User: The target is a DUF1508 domain-containing protein from Micromonosporaceae.

Target sequence: MRYQFHRTRGGQVIWRLVGLNNRILGVSPGSFAGVQAAAEAVQNVRDRASAGSVAVARDATRRWRWSIVDAEFGVLAVASHGYELRITCEAAVQRFMESATSAVIDETLGRRGRFWRPTAE

Starting nanobody, numbered sequentially along the chain: EVQLVESGGGLVQPGRSLTLSCAASGFTVSSNNVGWYRQAPGKQRELVAAIIRGTEFYADSVKGRFTISRDNAKNSIYLQMNSLRPEDTALYYCAAFPVRGSQKAYWGQGTQVTVSS

In silico complex, binder last:
Amino acid sequence: MRYQFHRTRGGQVIWRLVGLNNRILGVSPGSFAGVQAAAEAVQNVRDRASAGSVAVARDATRRWRWSIVDAEFGVLAVASHGYELRITCEAAVQRFMESATSAVIDETLGRRGRFWRPTAE
Amino acid sequence: EVQLVESGGGLVQPGRSLTLSCAASGFTVSSNNVGWYRQAPGKQRELVAAIIRGTEFYADSVKGRFTISRDNAKNSIYLQMNSLRPEDTALYYCAAFPVRGSQKAYWGQGTQVTVSS
Repeated sequence: MRYQFHRTRGGQVIWRLVGLNNRILGVSPGSFAGVQAAAEAVQNVRDRASAGSVAVARDATRRWRWSIVDAEFGVLAVASHGYELRITCEAAVQRFMESATSAVIDETLGRRGRFWRPTAE
Repeated sequence: EVQLVESGGGLVQPGRSLTLSCAASGFTVSSNNVGWYRQAPGKQRELVAAIIRGTEFYADSVKGRFTISRDNAKNSIYLQMNSLRPEDTALYYCAAFPVRGSQKAYWGQGTQVTVSS
């Protein structure tokens, strides 16, 4: 399990928690100016996500999404995609929380990809 | 400079309604994650409602009674609070969580809501 960093189209950096077989377990709720800022955000996730408040709700397409919220730092992590079933979404956030503390940080910047964008509206 | 200014708090009887407002400047409400938190004396600040990446989230204790919304033309965030209970008594904060550049949240000064007979 590892945190990976990727550059967005706007030149900012996001993080992803990646499991075995490169499955994405969760992603940053926004983007960061560079790898150092993203790594600091990941350290807060590692320290706080297992005790964070889990929120699960339907999005505009009626798919389930999860978020982990901390009282001091706000949104720590979000689902990478919408889930068809609530129970699958709940299992996904539990898997993220179980992995968040022990996952290693890979500070190398990955290739730019088209897999996630911050909601800017 | 980002500023968030809450208003609409007050003293109300149980079962009544209030609408909280948050006027934002220095950032665009429609482009960022936003929310409402509350803090009762001696307790940690807790999430009440949020719009995160376009999805509305609610704490279990307020689901069905509270509704978060935003007005992009006024650059404002609202919390409609119905069927208020004494346990909703708290200082209510508007919060902004930028989607770019910063991890840290921006907070308003808070508006007091007191639910008492």

Every structure and binding effect discussed here is a computational prediction, not a measurement.

In the binder's CDR2, T55 rests on target A57, and F57 lies across target A55, V56, A57, W66 and S67. Is T55V/F57Y predicted to compromise recognition?

Expert: No, predicted recognition is about the same, so the start remains the running best. Y57 keeps the same partners, while V55 meets target D59. Both mutations preserve shape, one an aromatic ring and the other a small branched side chain, which probably explains the tolerance.

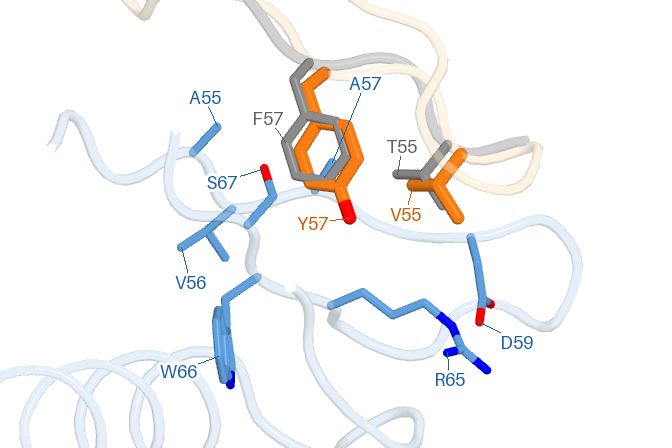
T55V/F57Y beside target A55 to A57, D59 and R65 to S67, with old side chains gray, new ones orange and target residues blue. Only one of the repeated predictions is pictured each time, with dashes for its possible hydrogen bonds; the text goes by what most predictions agree on, which may be fewer bonds.

User: Binder S30 in CDR1 has no stable partner, and I52 in CDR2 touches target V75. Is S30K/I52T neutral for predicted binding?

Expert: No, it is predicted to be detrimental, and no reliable pose emerges. Threonine may cover the hydrophobic V75 less well, but neither mutation is tested alone.

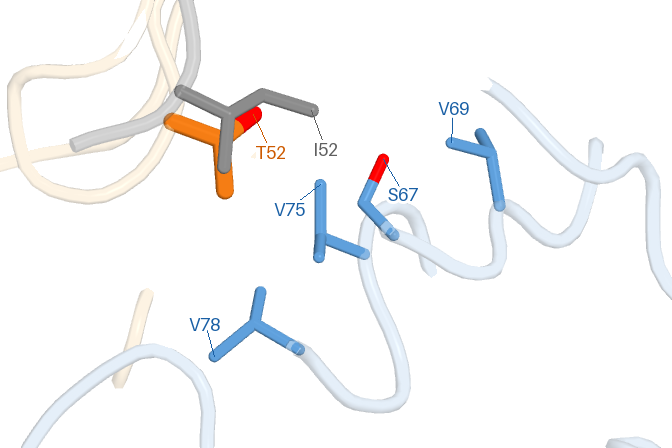
I52T near target S67, V69, V75 and V78.

User: Binder S102 in CDR3 makes no lasting contact. Suppose S102G were introduced. What would happen to binding?

Expert: Little change is predicted. G102 grazes target F32. Binder K104 gains contact with target F73, while binder R100 leaves target Q12 and binder Q103 loses its hydrogen bond to target N44. These changes may offset one another.

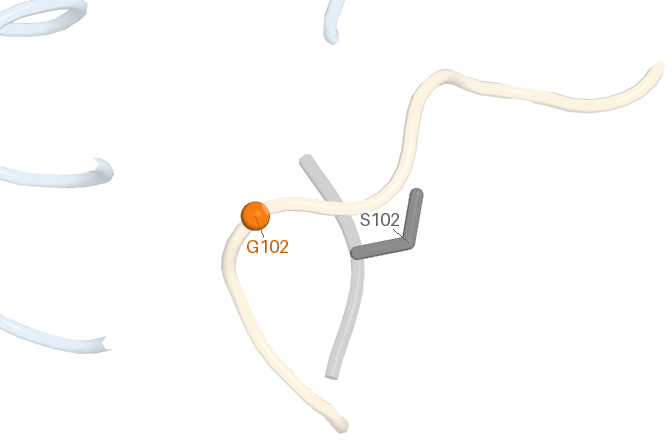
S102G, with the old binder laid onto the new pose.

User: Binder R100 touches target Q12, and binder Q103 meets target A41 and hydrogen-bonds to N44. Does R100S/Q103M weaken or strengthen predicted binding?

Expert: Neither; it is predicted to hold steady. S100 only brushes target Q12 and S31, and M103 has no stable partner, suggesting that the old contacts contribute little in this loop.

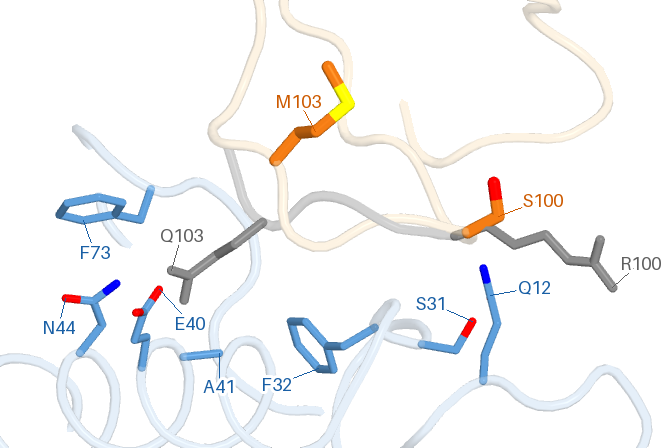
R100S/Q103M with target Q12, S31, A41 and N44.

User: Is R100N, replacing that same arginine against target Q12, expected to compromise recognition?

Expert: No, predicted recognition is unaffected. N100 skims target F32. Hydrogen bonds to target S31 and N44 are lost, perhaps balanced by new salt bridges from binder D60 and K104 to target R86 and E72, respectively.

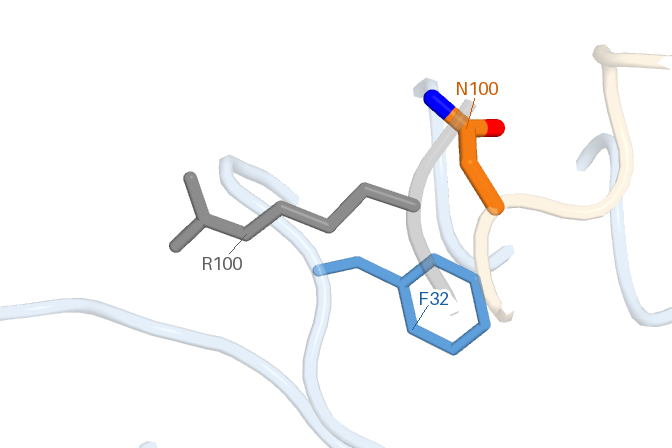
R100N near target F32, with the old binder laid onto the new pose.

User: Binder Q103 still contacts target A41 and N44. Is Q103P a neutral change in the predictions?

Expert: No, it is predicted to be highly beneficial, and this mutant becomes the running best. P103 nestles against target F32 and the helix bearing A37, E40 and A41. Binder N33 and W107 gain hydrogen bonds to the target backbone at P29 and E72, although binder V99 loses its bond to target S31. Proline may stiffen CDR3 into a shape that fits this surface.

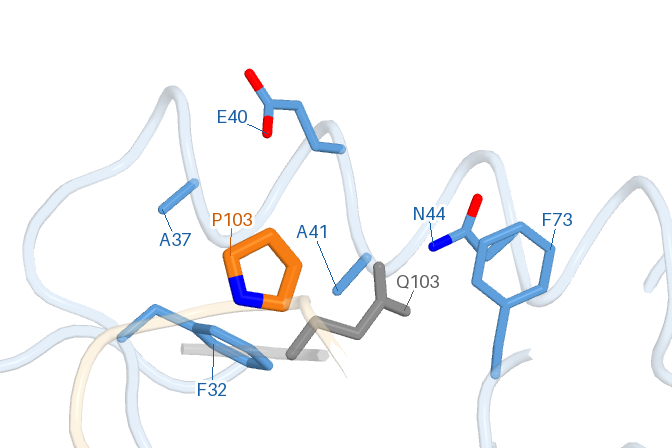
Q103P among target F32, A37, E40, A41 and N44.

User: Binder A105 in CDR3 sits against target F73. Suppose A105V were added. How would binding respond?

Expert: It is predicted to weaken. V105 still touches F73, but binder W107 loses target E72, and binder G101 loses a backbone bond to target A33. The extra bulk may nudge the loop out of place.

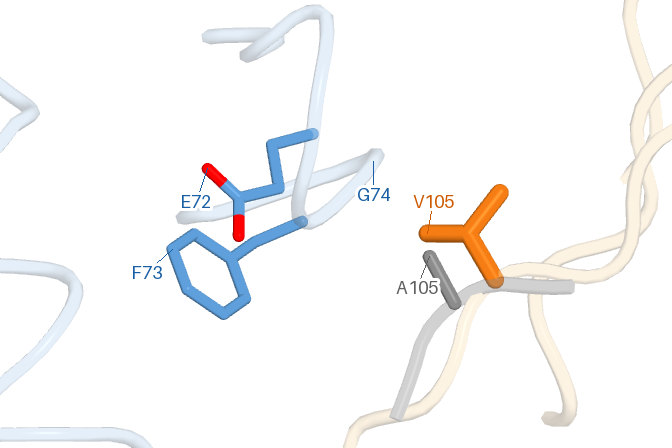
A105V beside target E72, F73 and G74.

User: Binder F57 now spans target A55 to A57 and R65 to S67. Does F57I weaken or strengthen modelled binding?

Expert: It greatly weakens modelled binding, leaving no dependable pose. Isoleucine probably cannot cover both target strands as a broad, flat ring does.

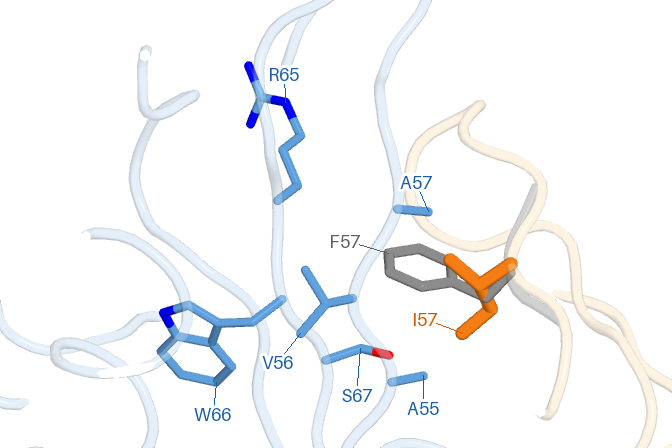
F57I laid onto the earlier pose, by target A55 to A57 and R65 to S67.

User: Binder T55 now leans on target D59. Is T55S predicted to compromise recognition?

Expert: Yes, predicted recognition is severely compromised, and the pose is uncertain. Serine keeps the hydroxyl but lacks the methyl group. Given the tolerance for valine, branching probably matters more here than hydrogen bonding.

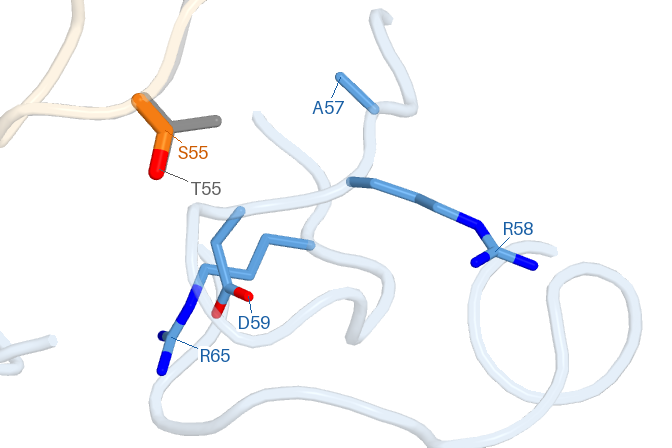
T55S near target A57, R58, D59 and R65.

User: Binder F57 covers those two strands, while R100 now only grazes target Q12 and S31. Is F57Q/R100Y neutral for predicted binding?

Expert: No, it is predicted to be very detrimental. The pose shifts: Q57 touches target A57 and hydrogen-bonds to S67, while Y100 meets target Q12 and A33. Losing the ring at 57 is the likely cause, consistent with F57I, though R100Y may contribute.

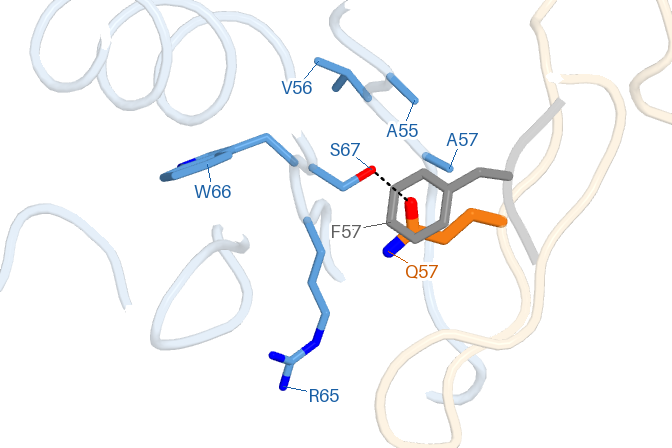
F57Q facing target A55 to A57 and R65 to S67.

User: Binder G101 in CDR3 forms backbone hydrogen bonds with target S31 and A33. Suppose G101E were introduced. What would binding do?

Expert: It is expected to improve, making Q103P/G101E the running best. E101 only lightly touches target S31, F32, A33 and A37, without those bonds, so the contacts do not explain the gain. Replacing glycine may limit the loop's flexibility.

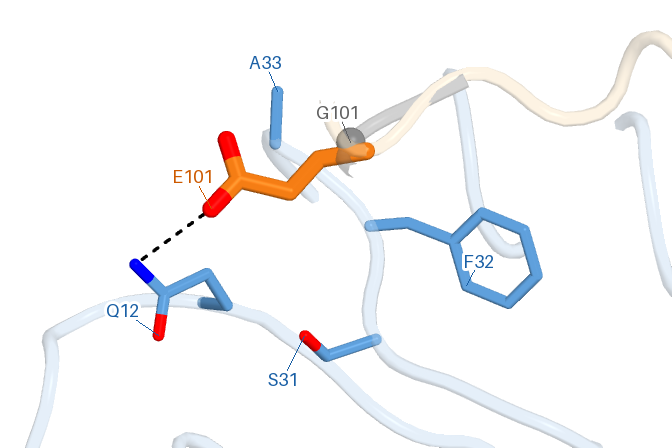
G101E beside target Q12, S31, F32 and A33.

User: Binder T55 rests on target D59, and E101 has those light contacts. Does T55R/E101S weaken or strengthen predicted binding?

Expert: It sharply weakens predicted binding. S101 touches target A33, R55 brings its positive charge against target R65, and binder F57 loses target A55, V56 and W66. Repulsion and crowding may dislodge CDR2, but the two mutations' effects cannot be separated.

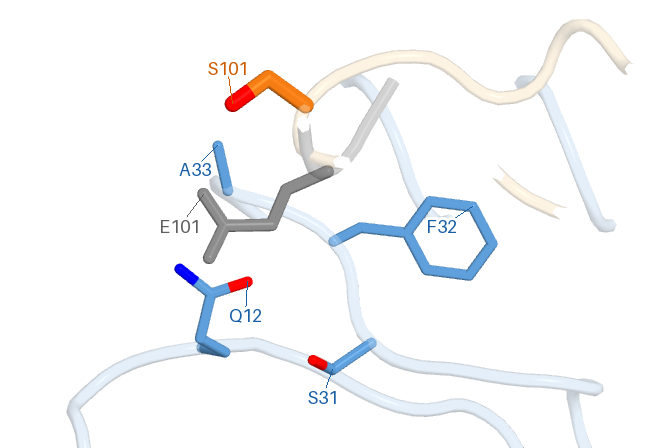
E101S near target Q12, S31, F32 and A33.

User: Binder S102 now brushes target F32. Is S102G expected to compromise recognition in this background?

Expert: Yes, predicted recognition suffers greatly. G102 gains a backbone bond to target S31, but binder P98, P103 and A105 lose target F32, E40 and F73, respectively. The same mutation is neutral in the starting binder, so the cost of flexibility seems to depend on the surrounding loop.

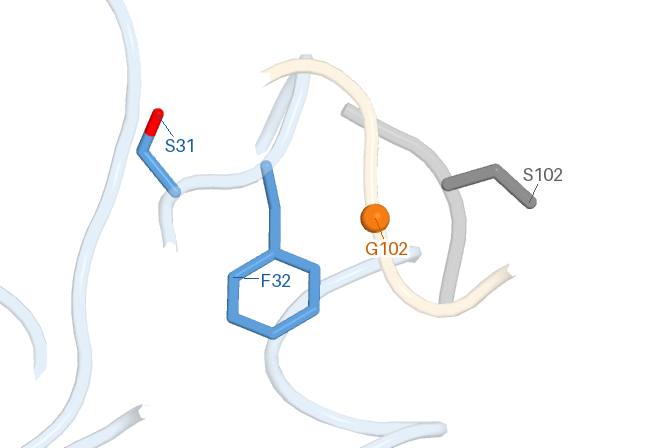
S102G beside target S31 and F32.

User: Binder P98 in CDR3 lies against target P29 and F32. Is P98Q neutral as far as computed binding goes?

Expert: Yes, it is predicted to be about neutral, and the running best stands. Q98 finds no stable partner, suggesting that the proline's contacts are dispensable.

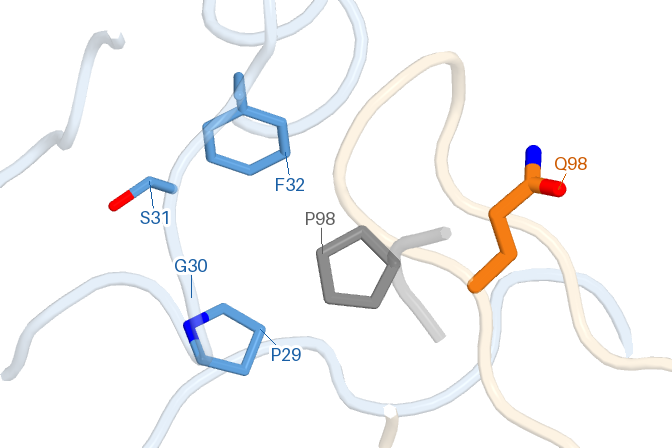
P98Q near target P29, G30, S31 and F32.

User: Suppose T55Y replaced the binder threonine against target D59. What would happen to binding?

Expert: It is predicted to weaken greatly. Y55 keeps D59 and adds contact and a hydrogen bond with target R65, but binder W107 loses its bond to target E72. A large ring here may disturb how the whole binder sits.

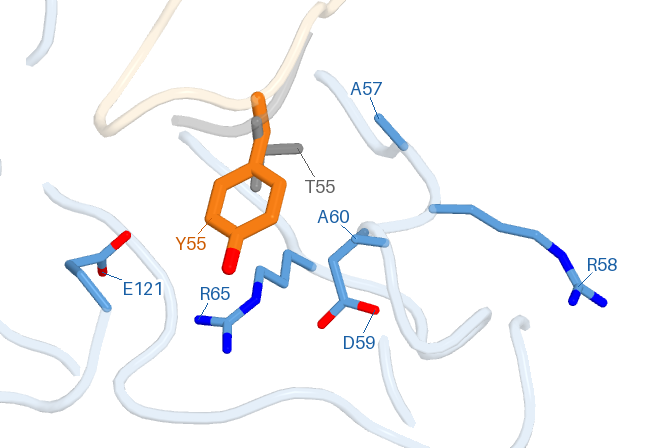
T55Y among target A57, R58, D59, A60 and R65.

User: Binder E101 skims target S31 to A33 and A37, and binder S102 grazes target F32. Does E101G/S102G weaken or strengthen modelled binding?

Expert: Modelled binding is much weaker. G101 hydrogen-bonds through its backbone to target Q12 and S31, and G102 brushes S31 and F32. As with S102G alone, binder P98 and P103 lose target F32 and E40. Adjacent glycines probably leave the loop too loose.

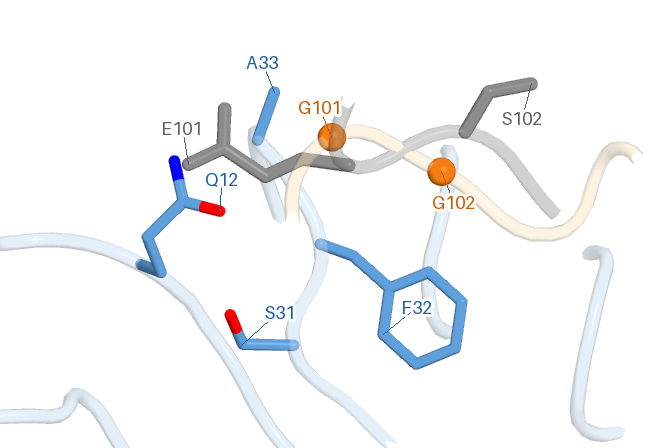
E101G/S102G beside target Q12, S31, F32 and A33.

User: Binder P98 contacts target P29 and F32, and binder P103 contacts target A37, E40 and A41. Is P98I/P103Q predicted to compromise recognition?

Expert: No, predicted recognition improves, and this mutant becomes the running best. I98 has no lasting target contact. The restored Q103 touches target A41 and F73 and hydrogen-bonds to N44 and the V75 backbone. Binder N33, I52 and F97 gain target V75, S67 and V69, respectively, while some other contacts go. Removing both prolines may let CDR3 settle differently, though neither mutation can take sole credit.

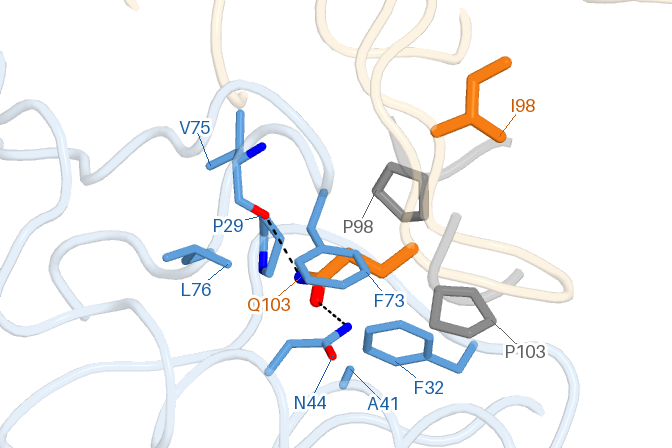
P98I/P103Q with target P29, F32, A41, N44, F73 and V75.

User: Which design is best overall, and what does this target want?

Expert: The best is that latest mutant: EVQLVESGGGLVQPGRSLTLSCAASGFTVSSNNVGWYRQAPGKQRELVAAIIRGTEFYADSVKGRFTISRDNAKNSIYLQMNSLRPEDTALYYCAAFIVRESQKAYWGQGTQVTVSS

It differs from the start only by P98I/G101E and is predicted to bind far better, with a confidently modelled interface.

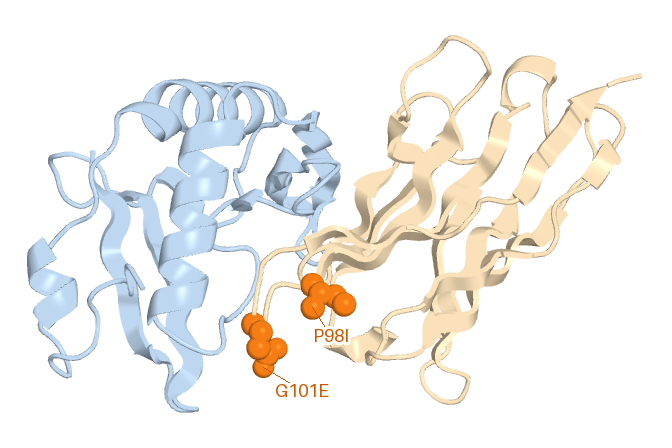
The final complex, with the target pale blue, the binder pale orange and side chains that differ from the start as orange spheres.

In CDR2, the predictions favor an aromatic ring at 57 across the target's strands and a small, beta-branched residue at 55 beside target D59. They more tentatively favor hydrophobic I52 against target V75. Binder N33 and R53 hydrogen-bond to the target backbone at P29 and S28.

In CDR3, F97 and V99 supply hydrophobic contacts, while R100, K104 and A105 pair backbone to backbone with target loops. The predictions favor glutamate over glycine at 101, serine at 102, and proline at 103 or, better, glutamine there together with I98. The side chain at 100 appears tolerant of change in the starting binder.

They disfavor losing the ring at 57, serine or bulky residues at 55, valine at 105, and glycine at 102 in the loop carrying E101 and P103, even where such mutations add hydrogen bonds.